# Antibody Fv designs against tubulin-specific chaperone A

Target, tubulin-specific chaperone A from Agaricomycetes: MSDIATIRRQLKIKTGVVKRLTKEVKVYEAEVEVLQKRLDKFIEESAEEWDIKNGRKVLEEGMKMIPDTQNRLSNYAKELVDIVGHAKQEPAFNGDADLAAAEDALKNAGFTS

Starting Fv, with heavy (HC) and light (LC) chains each numbered sequentially: VH: EVQLQQSGVELVRAGSSVKMSCKASGYFLIMYAMNWVKQRPGQGLEWIGYNLPYINKTAYNEKFKGKTTLTVDKSSSTAYMQLRSLTSEDSAVYFCARESSPRGSKDFAYWGQGTTLTVSS VL: DIQMTQIPSSLSASLGDRVSISCRASQDVDVDLNWYQQKPDGTIKLLIYFAIILQSGVPSRFSGSGSGTDYSLTISNLEQEDIATYFCQQDKDDTLTFGGGTKLEIK

Folding the sequences together gives this model.
Amino acid sequence: MSDIATIRRQLKIKTGVVKRLTKEVKVYEAEVEVLQKRLDKFIEESAEEWDIKNGRKVLEEGMKMIPDTQNRLSNYAKELVDIVGHAKQEPAFNGDADLAAAEDALKNAGFTS
Amino acid sequence: EVQLQQSGVELVRAGSSVKMSCKASGYFLIMYAMNWVKQRPGQGLEWIGYNLPYINKTAYNEKFKGKTTLTVDKSSSTAYMQLRSLTSEDSAVYFCARESSPRGSKDFAYWGQGTTLTVSS
Amino acid sequence: DIQMTQIPSSLSASLGDRVSISCRASQDVDVDLNWYQQKPDGTIKLLIYFAIILQSGVPSRFSGSGSGTDYSLTISNLEQEDIATYFCQQDKDDTLTFGGGTKLEIK
Repeated sequence: MSDIATIRRQLKIKTGVVKRLTKEVKVYEAEVEVLQKRLDKFIEESAEEWDIKNGRKVLEEGMKMIPDTQNRLSNYAKELVDIVGHAKQEPAFNGDADLAAAEDALKNAGFTS
Repeated sequence: EVQLQQSGVELVRAGSSVKMSCKASGYFLIMYAMNWVKQRPGQGLEWIGYNLPYINKTAYNEKFKGKTTLTVDKSSSTAYMQLRSLTSEDSAVYFCARESSPRGSKDFAYWGQGTTLTVSS
Repeated sequence: DIQMTQIPSSLSASLGDRVSISCRASQDVDVDLNWYQQKPDGTIKLLIYFAIILQSGVPSRFSGSGSGTDYSLTISNLEQEDIATYFCQQDKDDTLTFGGGTKLEIK
């Protein structure tokens, strides 16, 4: 009975974190595209070497954020998968909104089990 | 190693302006928003605003619009905050703080040591 | 603006104790909540972001919990170095706001 309340609390918390990290990955992926286009424009317009050098550094920093954020997402998604597995074994979670939200968050993060 | 080194103690007269600095090292300054936070003695923290250099964007807490100007000198890797029309209410410690990740993560992983501003009448 | 209410404003506890600090937001912040420690010398560091994720280098005796409008920071096995003021901060809204702080003393 306290297991049900604990499962629900963990579903809510970990769902929120997985959703936030999924959004972060998408934001960084979109930003890398913007940074690449800015760098390409600097090169095409023969901008000062300092501007081109800094544009490359900015792109490199943005590109590093994607695998770093994906790794954090994977870790929390694995925890959420385990919690979802426990919840599915409890009749109290049949048709449950928190369980459905967790499953949707995992699907959007690219994790299905 | 990320470091934020703030300028020293400021003692200024009411009605004047002050410009304090936050020199950044150990990371690529233009990629991250530099935030500023006010703390009056014995009180909590109040967010002032940020400057995000790579898109030349500045945002302010509405309370501080007109009072503050936030700028960045990219070549010296230094962020600045100017406060104008100083009153005793502006006496506080001011912190610069860098967000944990690019593009406005809004959690502040790195903080300067603070600049104490005392406004005398 | 989202109002952040911290309780208690101060507390005194013994070494080895478990203490909890409450932070309530005036509206749902959906785990967009951070915790900071300000040492007596004035230095500030991030402890927790996204309500539960420990910042690198933060001891595991610190933990966060909560959802929606109600969040907490728990310090287990309290140590002398934990003498500090603790602040929550929401980052859900464009205007960032902090809680009023909780001053922790060791008796």

All structures and binding effects described here were predicted computationally, and none is an experimental finding.

## HC CDR1 and the LC contacts with target Arg20

The first design combined HC Phe28Asn with LC Asp32Tyr and probably bound more loosely than its template, the starting Fv. HC Phe28 had packed against target Asn54, Lys57 and Val58, whereas the smaller, polar Asn only hydrogen-bonded to Asn54. LC Tyr32 replaced a salt bridge to target Arg20 with packing. Arg20 found new partners in LC Asp91 and the LC Val31 backbone, apparently without making up the losses.

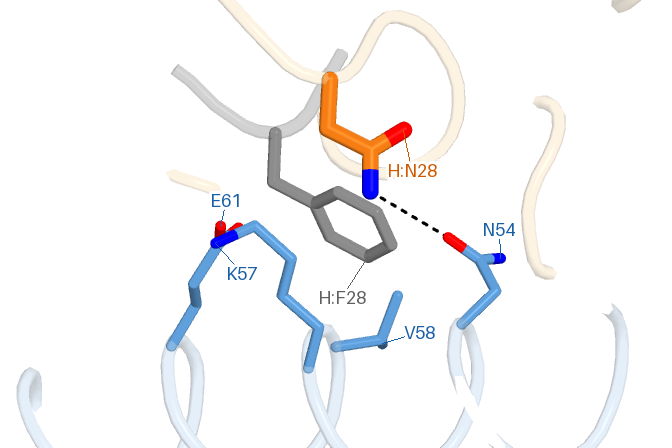
HC Phe28Asn beside target Asn54, Lys57, Val58 and Glu61, with the old side chain gray, the new one orange and target residues blue. Throughout, dashed lines are the polar contacts of just the one model drawn; the text goes by what most predictions agree on, which may be fewer bonds.

The binder with LC Phe50Asn was expected to bind less avidly than the template. The ring had spanned target Arg20, Leu21 and Glu24, but Asn reached only Arg20. Although LC Ile53 picked up Leu21 and LC Asp91 paired with Arg20, this patch seemed to need a broad nonpolar side chain.

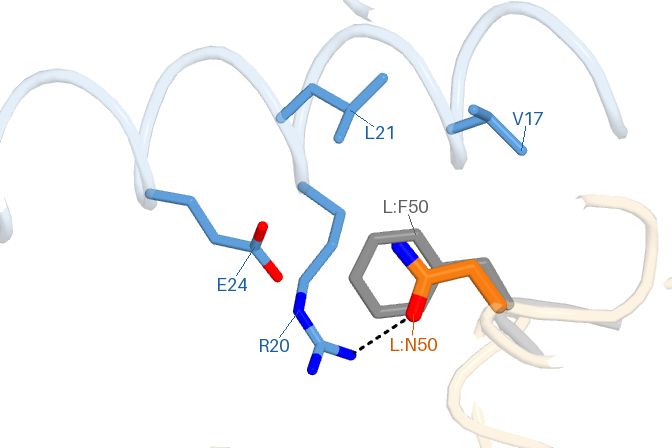
LC Phe50Asn with target Val17, Arg20, Leu21 and Glu24.

## HC CDR3 and its neighboring loops

HC Ser105Pro with HC Asp107Tyr improved predicted affinity, and this design became the template. Ser105 had only grazed target Arg20, while Pro packed against target Glu24 and may have stiffened the loop. Neither residue at HC 107 made a steady contact, though shedding a negative charge could suit this acidic stretch of the target. The two effects could not be separated.

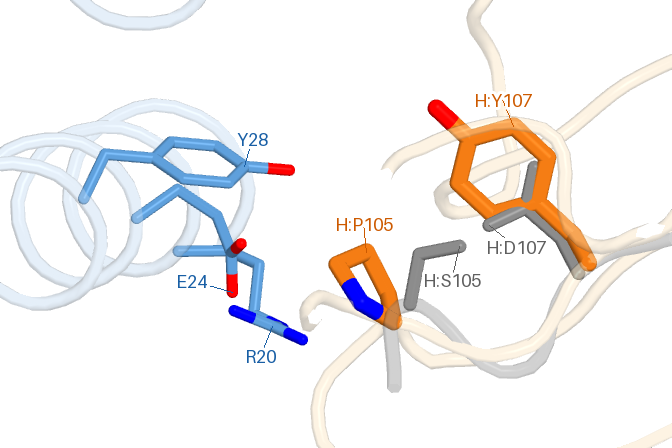
HC Ser105Pro and Asp107Tyr with target Arg20, Glu24 and Tyr28.

For HC Arg103Thr with HC Gly104Leu, modelled binding held steady, and the template was kept. Thr gave up a salt bridge to target Glu31 but packed on it and on Tyr28. Leu covered target Glu24, Val27 and Tyr28, which Gly had hardly reached, while HC Pro105 lost Glu24. Gains and losses plausibly cancelled.

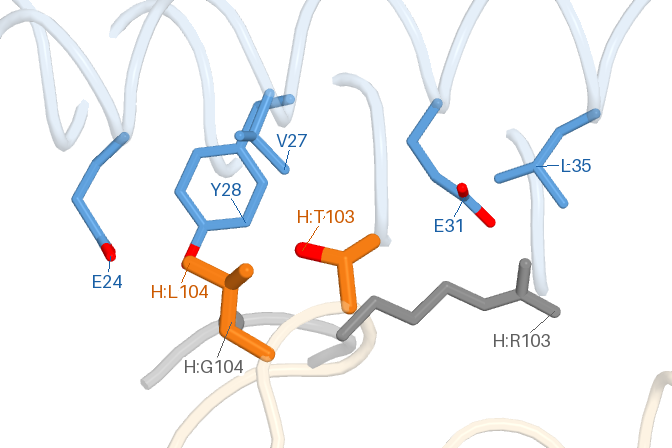
HC Arg103Thr and Gly104Leu with target Glu24, Val27, Tyr28, Glu31 and Leu35.

The design with HC Met31Leu and HC Pro102Met was probably indistinguishable from the template and was set aside. Leu31 kept the packing on target Val58 and Glu61. HC 102 traded target Met65 for Glu61 and Gly62, adding a backbone hydrogen bond to Tyr28. Meanwhile, HC Phe28 lost target Val58 and HC Tyr54 stopped packing on target Arg38.

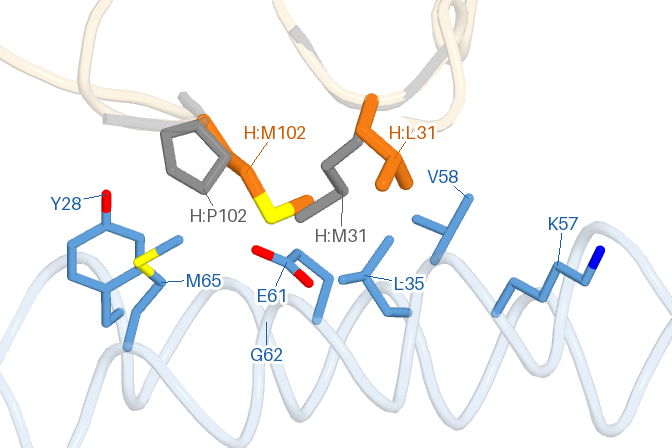
HC Pro102Met and Met31Leu with target Tyr28, Leu35, Lys57, Val58, Glu61, Gly62 and Met65.

The binder with HC Tyr54Asp was expected to bind more avidly and became the template. Tyr had packed on target Leu35, Arg38 and Val58, with a backbone hydrogen bond to Arg38. Asp kept Val58 and formed a salt bridge with Arg38, suggesting that a complementary charge was worth more here than ring surface.

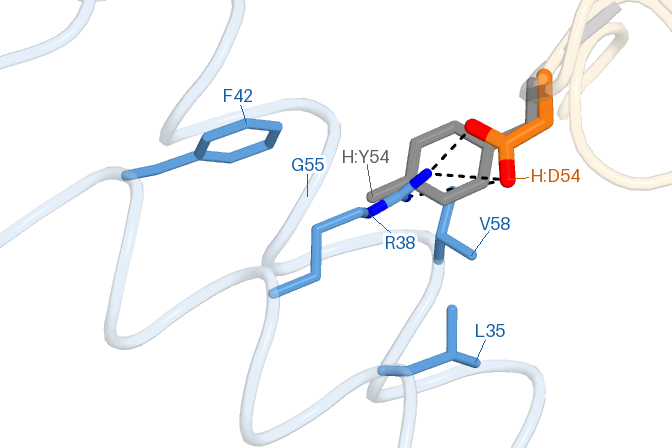
HC Tyr54Asp with target Leu35, Arg38, Phe42, Gly55 and Val58.

## The nonpolar patches under LC and HC

LC Val31Leu with LC Ile53Met sharply weakened predicted affinity and was dropped. Leu31 kept target Gly16 but lost Arg20, and Met53 kept target Leu21, Arg72 and Tyr76 but lost Val17. LC Asp32 also stopped packing on Arg20. Both substitutions preserved hydrophobicity, so the compact, β-branched shape of one or both originals may have mattered.

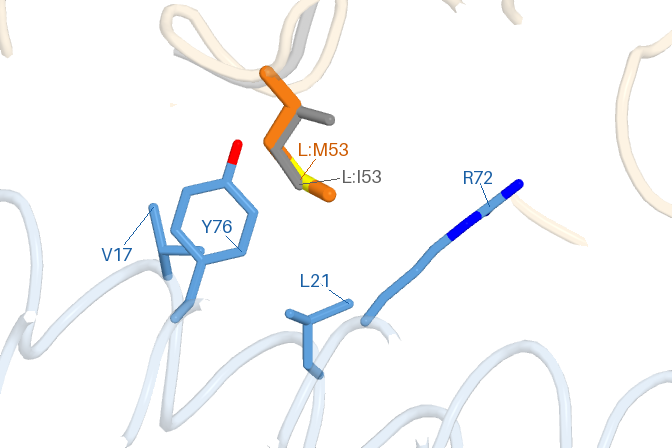
LC Ile53Met with target Val17, Leu21, Arg72 and Tyr76.

HC Met31Leu and HC Pro102Met were tried again, now alongside HC Asp54, and modelled binding improved, making this the template. The pose shifted. Leu31 moved from target Val58 and Glu61 to Val34. HC 102 left target Tyr28 and Met65 to pack on Glu31, Val34 and Leu35, with a backbone hydrogen bond to Glu31. HC Phe28 exchanged target Asn54 and Lys57 for Leu35, Arg38 and Phe42, a more hydrophobic seat. Since the pair had earlier been neutral, its benefit apparently depended on replacing HC Tyr54, whose ring had occupied Leu35 and Arg38.

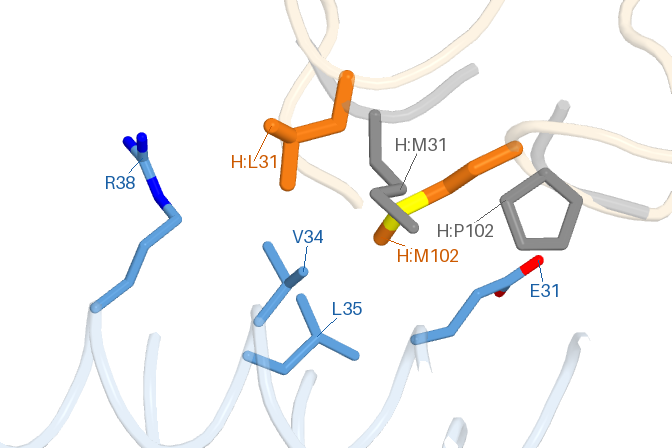
HC Pro102Met and Met31Leu with target Glu31, Val34, Leu35 and Arg38, the old binder superposed on the new pose.

HC Tyr27Trp probably bound far more loosely than the template and was discarded. Tyr had only brushed target Val58, while Trp packed on Asn54 and Lys57. However, neighboring HC Phe28 lost target Leu35, Arg38 and Phe42, so the larger ring seemed to gain its contacts at the expense of better ones.

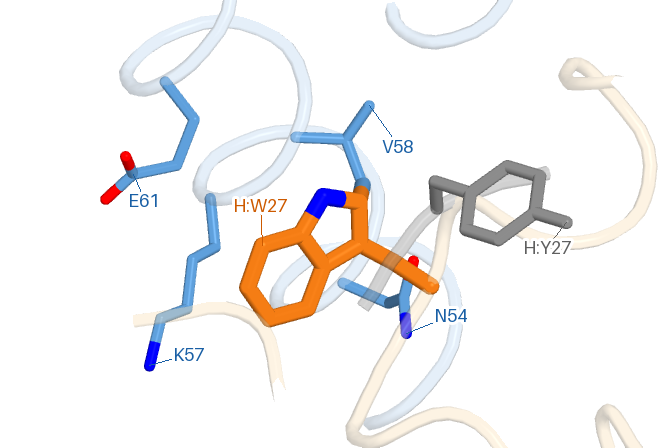
HC Tyr27Trp with target Asn54, Lys57, Val58 and Glu61.

The binder with HC Ser100Trp and LC Ile52Tyr was expected to bind far less avidly, and the template stayed. Ser100 had hydrogen-bonded to target Tyr28, and Ile52 had nestled among target Ile13, Lys14, Val17 and Tyr76. Either ring might have crowded its site, but the new complex could not be placed reliably enough to tell.

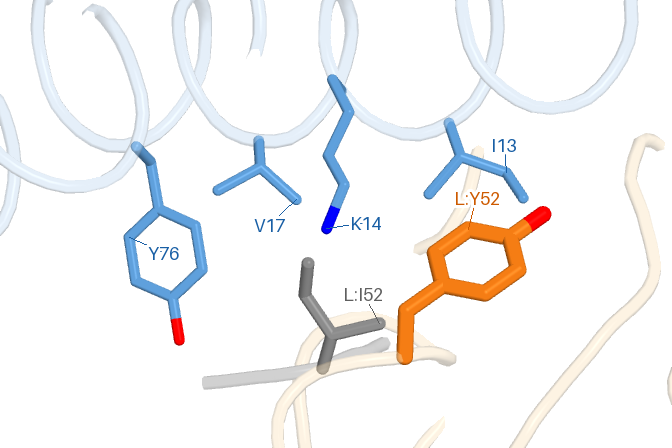
LC Ile52Tyr with target Ile13, Lys14, Val17 and Tyr76.

## Polar contacts along the target helices

LC Asp30Ser with LC Asp32Glu greatly weakened predicted affinity and was not kept. Asp30 had held target Arg20 through a salt bridge and a backbone hydrogen bond, whereas Ser scarcely reached it. Glu32 retained its own salt bridge and added packing. Losing one of the two acids was a plausible cause, though the longer Glu may also have fitted poorly.

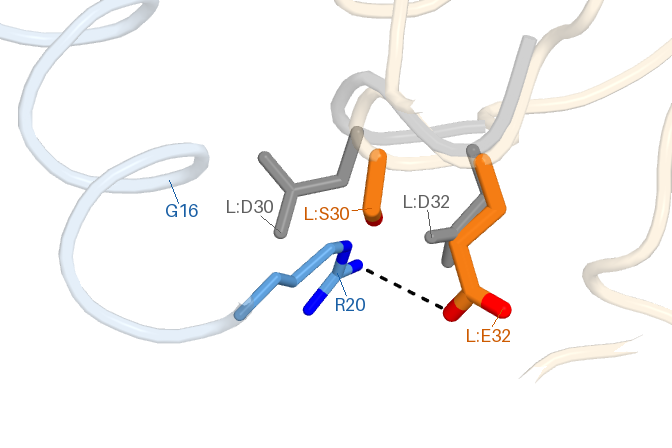
LC Asp32Glu and Asp30Ser with target Gly16 and Arg20.

With HC Tyr32Val and HC Ser100Lys, modelled binding deteriorated severely, leaving the template in place. Val lost the hydrogen bond and packing that Tyr had made with target Glu31. Lys lost the bond to target Tyr28 and put a positive charge near target Arg72, where repulsion was likely. The pose shifted, and HC Phe28 left its hydrophobic seat.

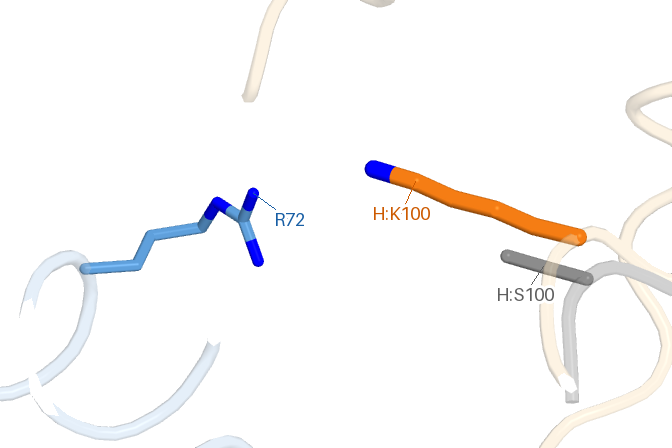
HC Ser100Lys with target Arg72, the old binder superposed on the new pose.

The design with LC Asp32Asn and LC Tyr49Trp was probably much looser than the template and was dropped. At framework position 49, Trp packed on target Arg20, Leu21 and Glu24, where Tyr had made little contact. But neutral Asn32 lost the salt bridge to Arg20, LC Asp30 lost its bonds there too, and HC Tyr107 lost the hydrogen bond it made to target Glu24 in the template. Extra packing apparently could not replace this polar network.

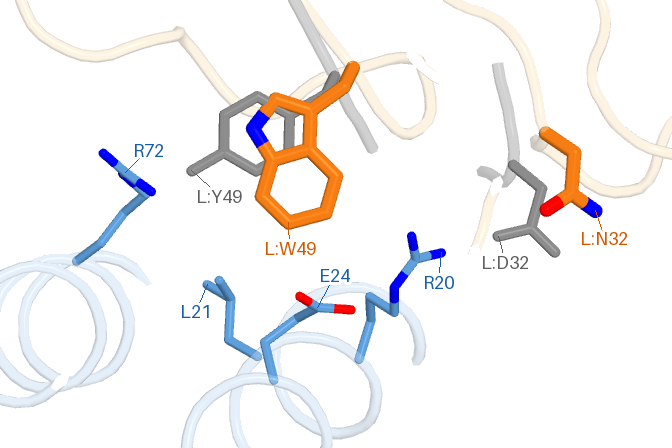
LC Tyr49Trp and Asp32Asn with target Arg20, Leu21, Glu24 and Arg72.

## HC loop placement and the LC rim

The binder with HC Pro53Ala and HC Met102Pro was expected to bind much less avidly and was set aside. HC 53 made no steady contact either way. Pro102 returned to target Met65, abandoning Glu31, Val34 and Leu35, and the pose shifted, with HC Phe28 back on target Lys57. This fitted a role for Met102 in holding the pose, although Ala53 could have altered its own loop.

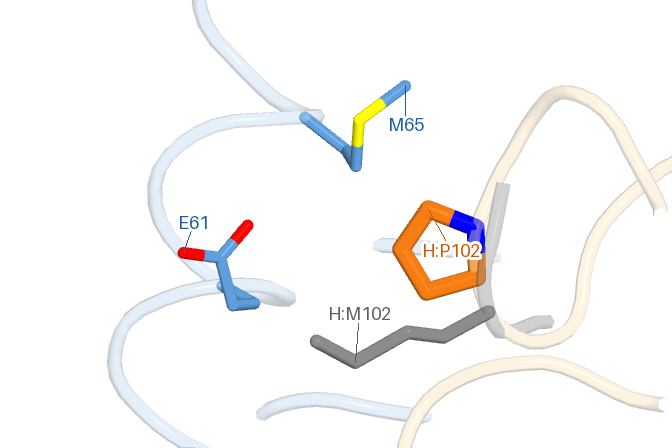
HC Met102Pro with target Glu61 and Met65, the old binder superposed on the new pose.

LC Ser56Asp with LC Lys92Tyr strongly reduced predicted affinity and was not carried forward. Ser56 had grazed target Arg72, and Lys92 had placed a like charge near target Arg20. Neither replacement made a steady contact. The pose shifted and HC Phe28 again lost its seat, which the local contacts did not explain.

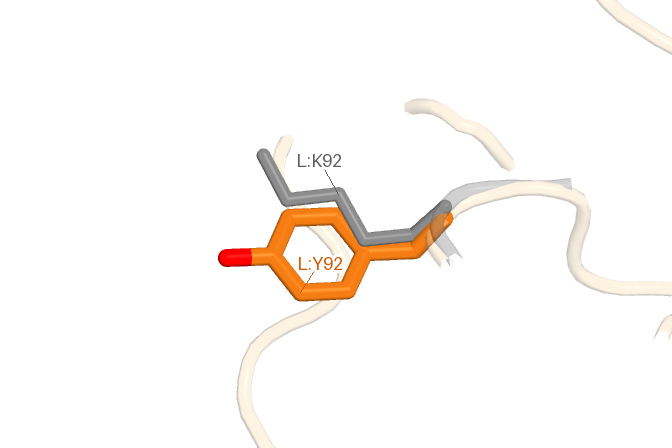
LC Lys92Tyr, the old binder superposed on the new pose, with no target residue close enough to draw.

For HC Tyr107Leu with LC Asp32Leu, modelled binding fell steeply, and the template stood. Leucine could supply neither the hydrogen bond from HC 107 to target Glu24 nor the salt bridge from LC 32 to target Arg20, though it packed on the latter. The pose shifted, pulling HC Phe28 off target Leu35, Arg38 and Phe42.

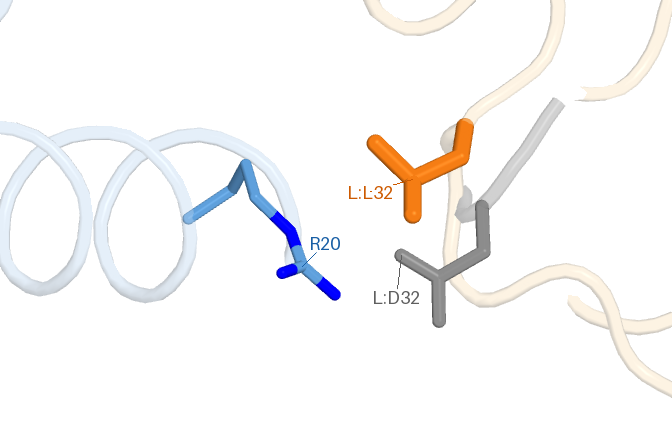
LC Asp32Leu with target Arg20.

LC Lys92His was probably indistinguishable from the template, which was retained. His removed the like charge near target Arg20 but made no steady contact, and LC Val31 lost target Ile13. That repulsion therefore seemed to cost little.

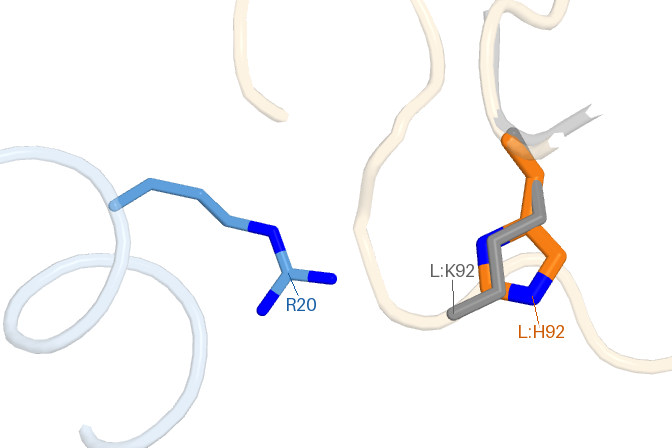
LC Lys92His with target Arg20.

## The complete interface

The best design carried HC Met31Leu, Tyr54Asp, Pro102Met, Ser105Pro and Asp107Tyr with an unchanged LC. It was predicted to bind far better than the starting Fv, through a confidently modelled interface.

Its sequence was: VH: EVQLQQSGVELVRAGSSVKMSCKASGYFLILYAMNWVKQRPGQGLEWIGYNLPDINKTAYNEKFKGKTTLTVDKSSSTAYMQLRSLTSEDSAVYFCARESSMRGPKYFAYWGQGTTLTVSS VL: DIQMTQIPSSLSASLGDRVSISCRASQDVDVDLNWYQQKPDGTIKLLIYFAIILQSGVPSRFSGSGSGTDYSLTISNLEQEDIATYFCQQDKDDTLTFGGGTKLEIK

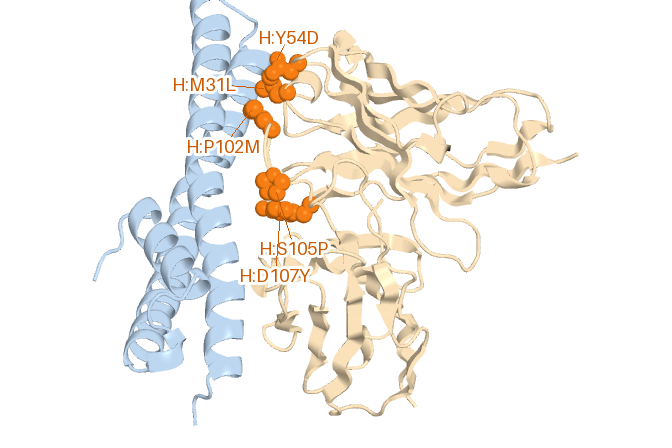
The whole final complex, with the target pale blue, the binder pale orange and side chains that differ from the start as orange spheres.

On the LC, the predictions favored aspartates at 30 and 32 facing target Arg20. Every design that replaced Asp32 fared worse, though always with a second substitution. They also favored an aromatic ring at LC 50 across target Arg20, Leu21 and Glu24, and compact branched side chains at LC 31, 52 and 53 on the surface around target Ile13, Val17 and Tyr76.

On the HC, they favored nonpolar Phe28, Leu31 and Met102 over target Val34, Leu35 and Phe42, with hydrogen bonds from HC Tyr32, Ser100 and Tyr107 to target Glu31, Tyr28 and Glu24, respectively. Asp was preferred to Tyr at HC 54, perhaps partly for the room it left, since its salt bridge did not persist in the final pose.

The predictions argued against trading the Arg20 salt bridges for packing, placing a positive charge near target Arg72, or adding bulk at HC 27. Every design that moved HC Phe28 off target Leu35, Arg38 and Phe42 was predicted to bind far worse.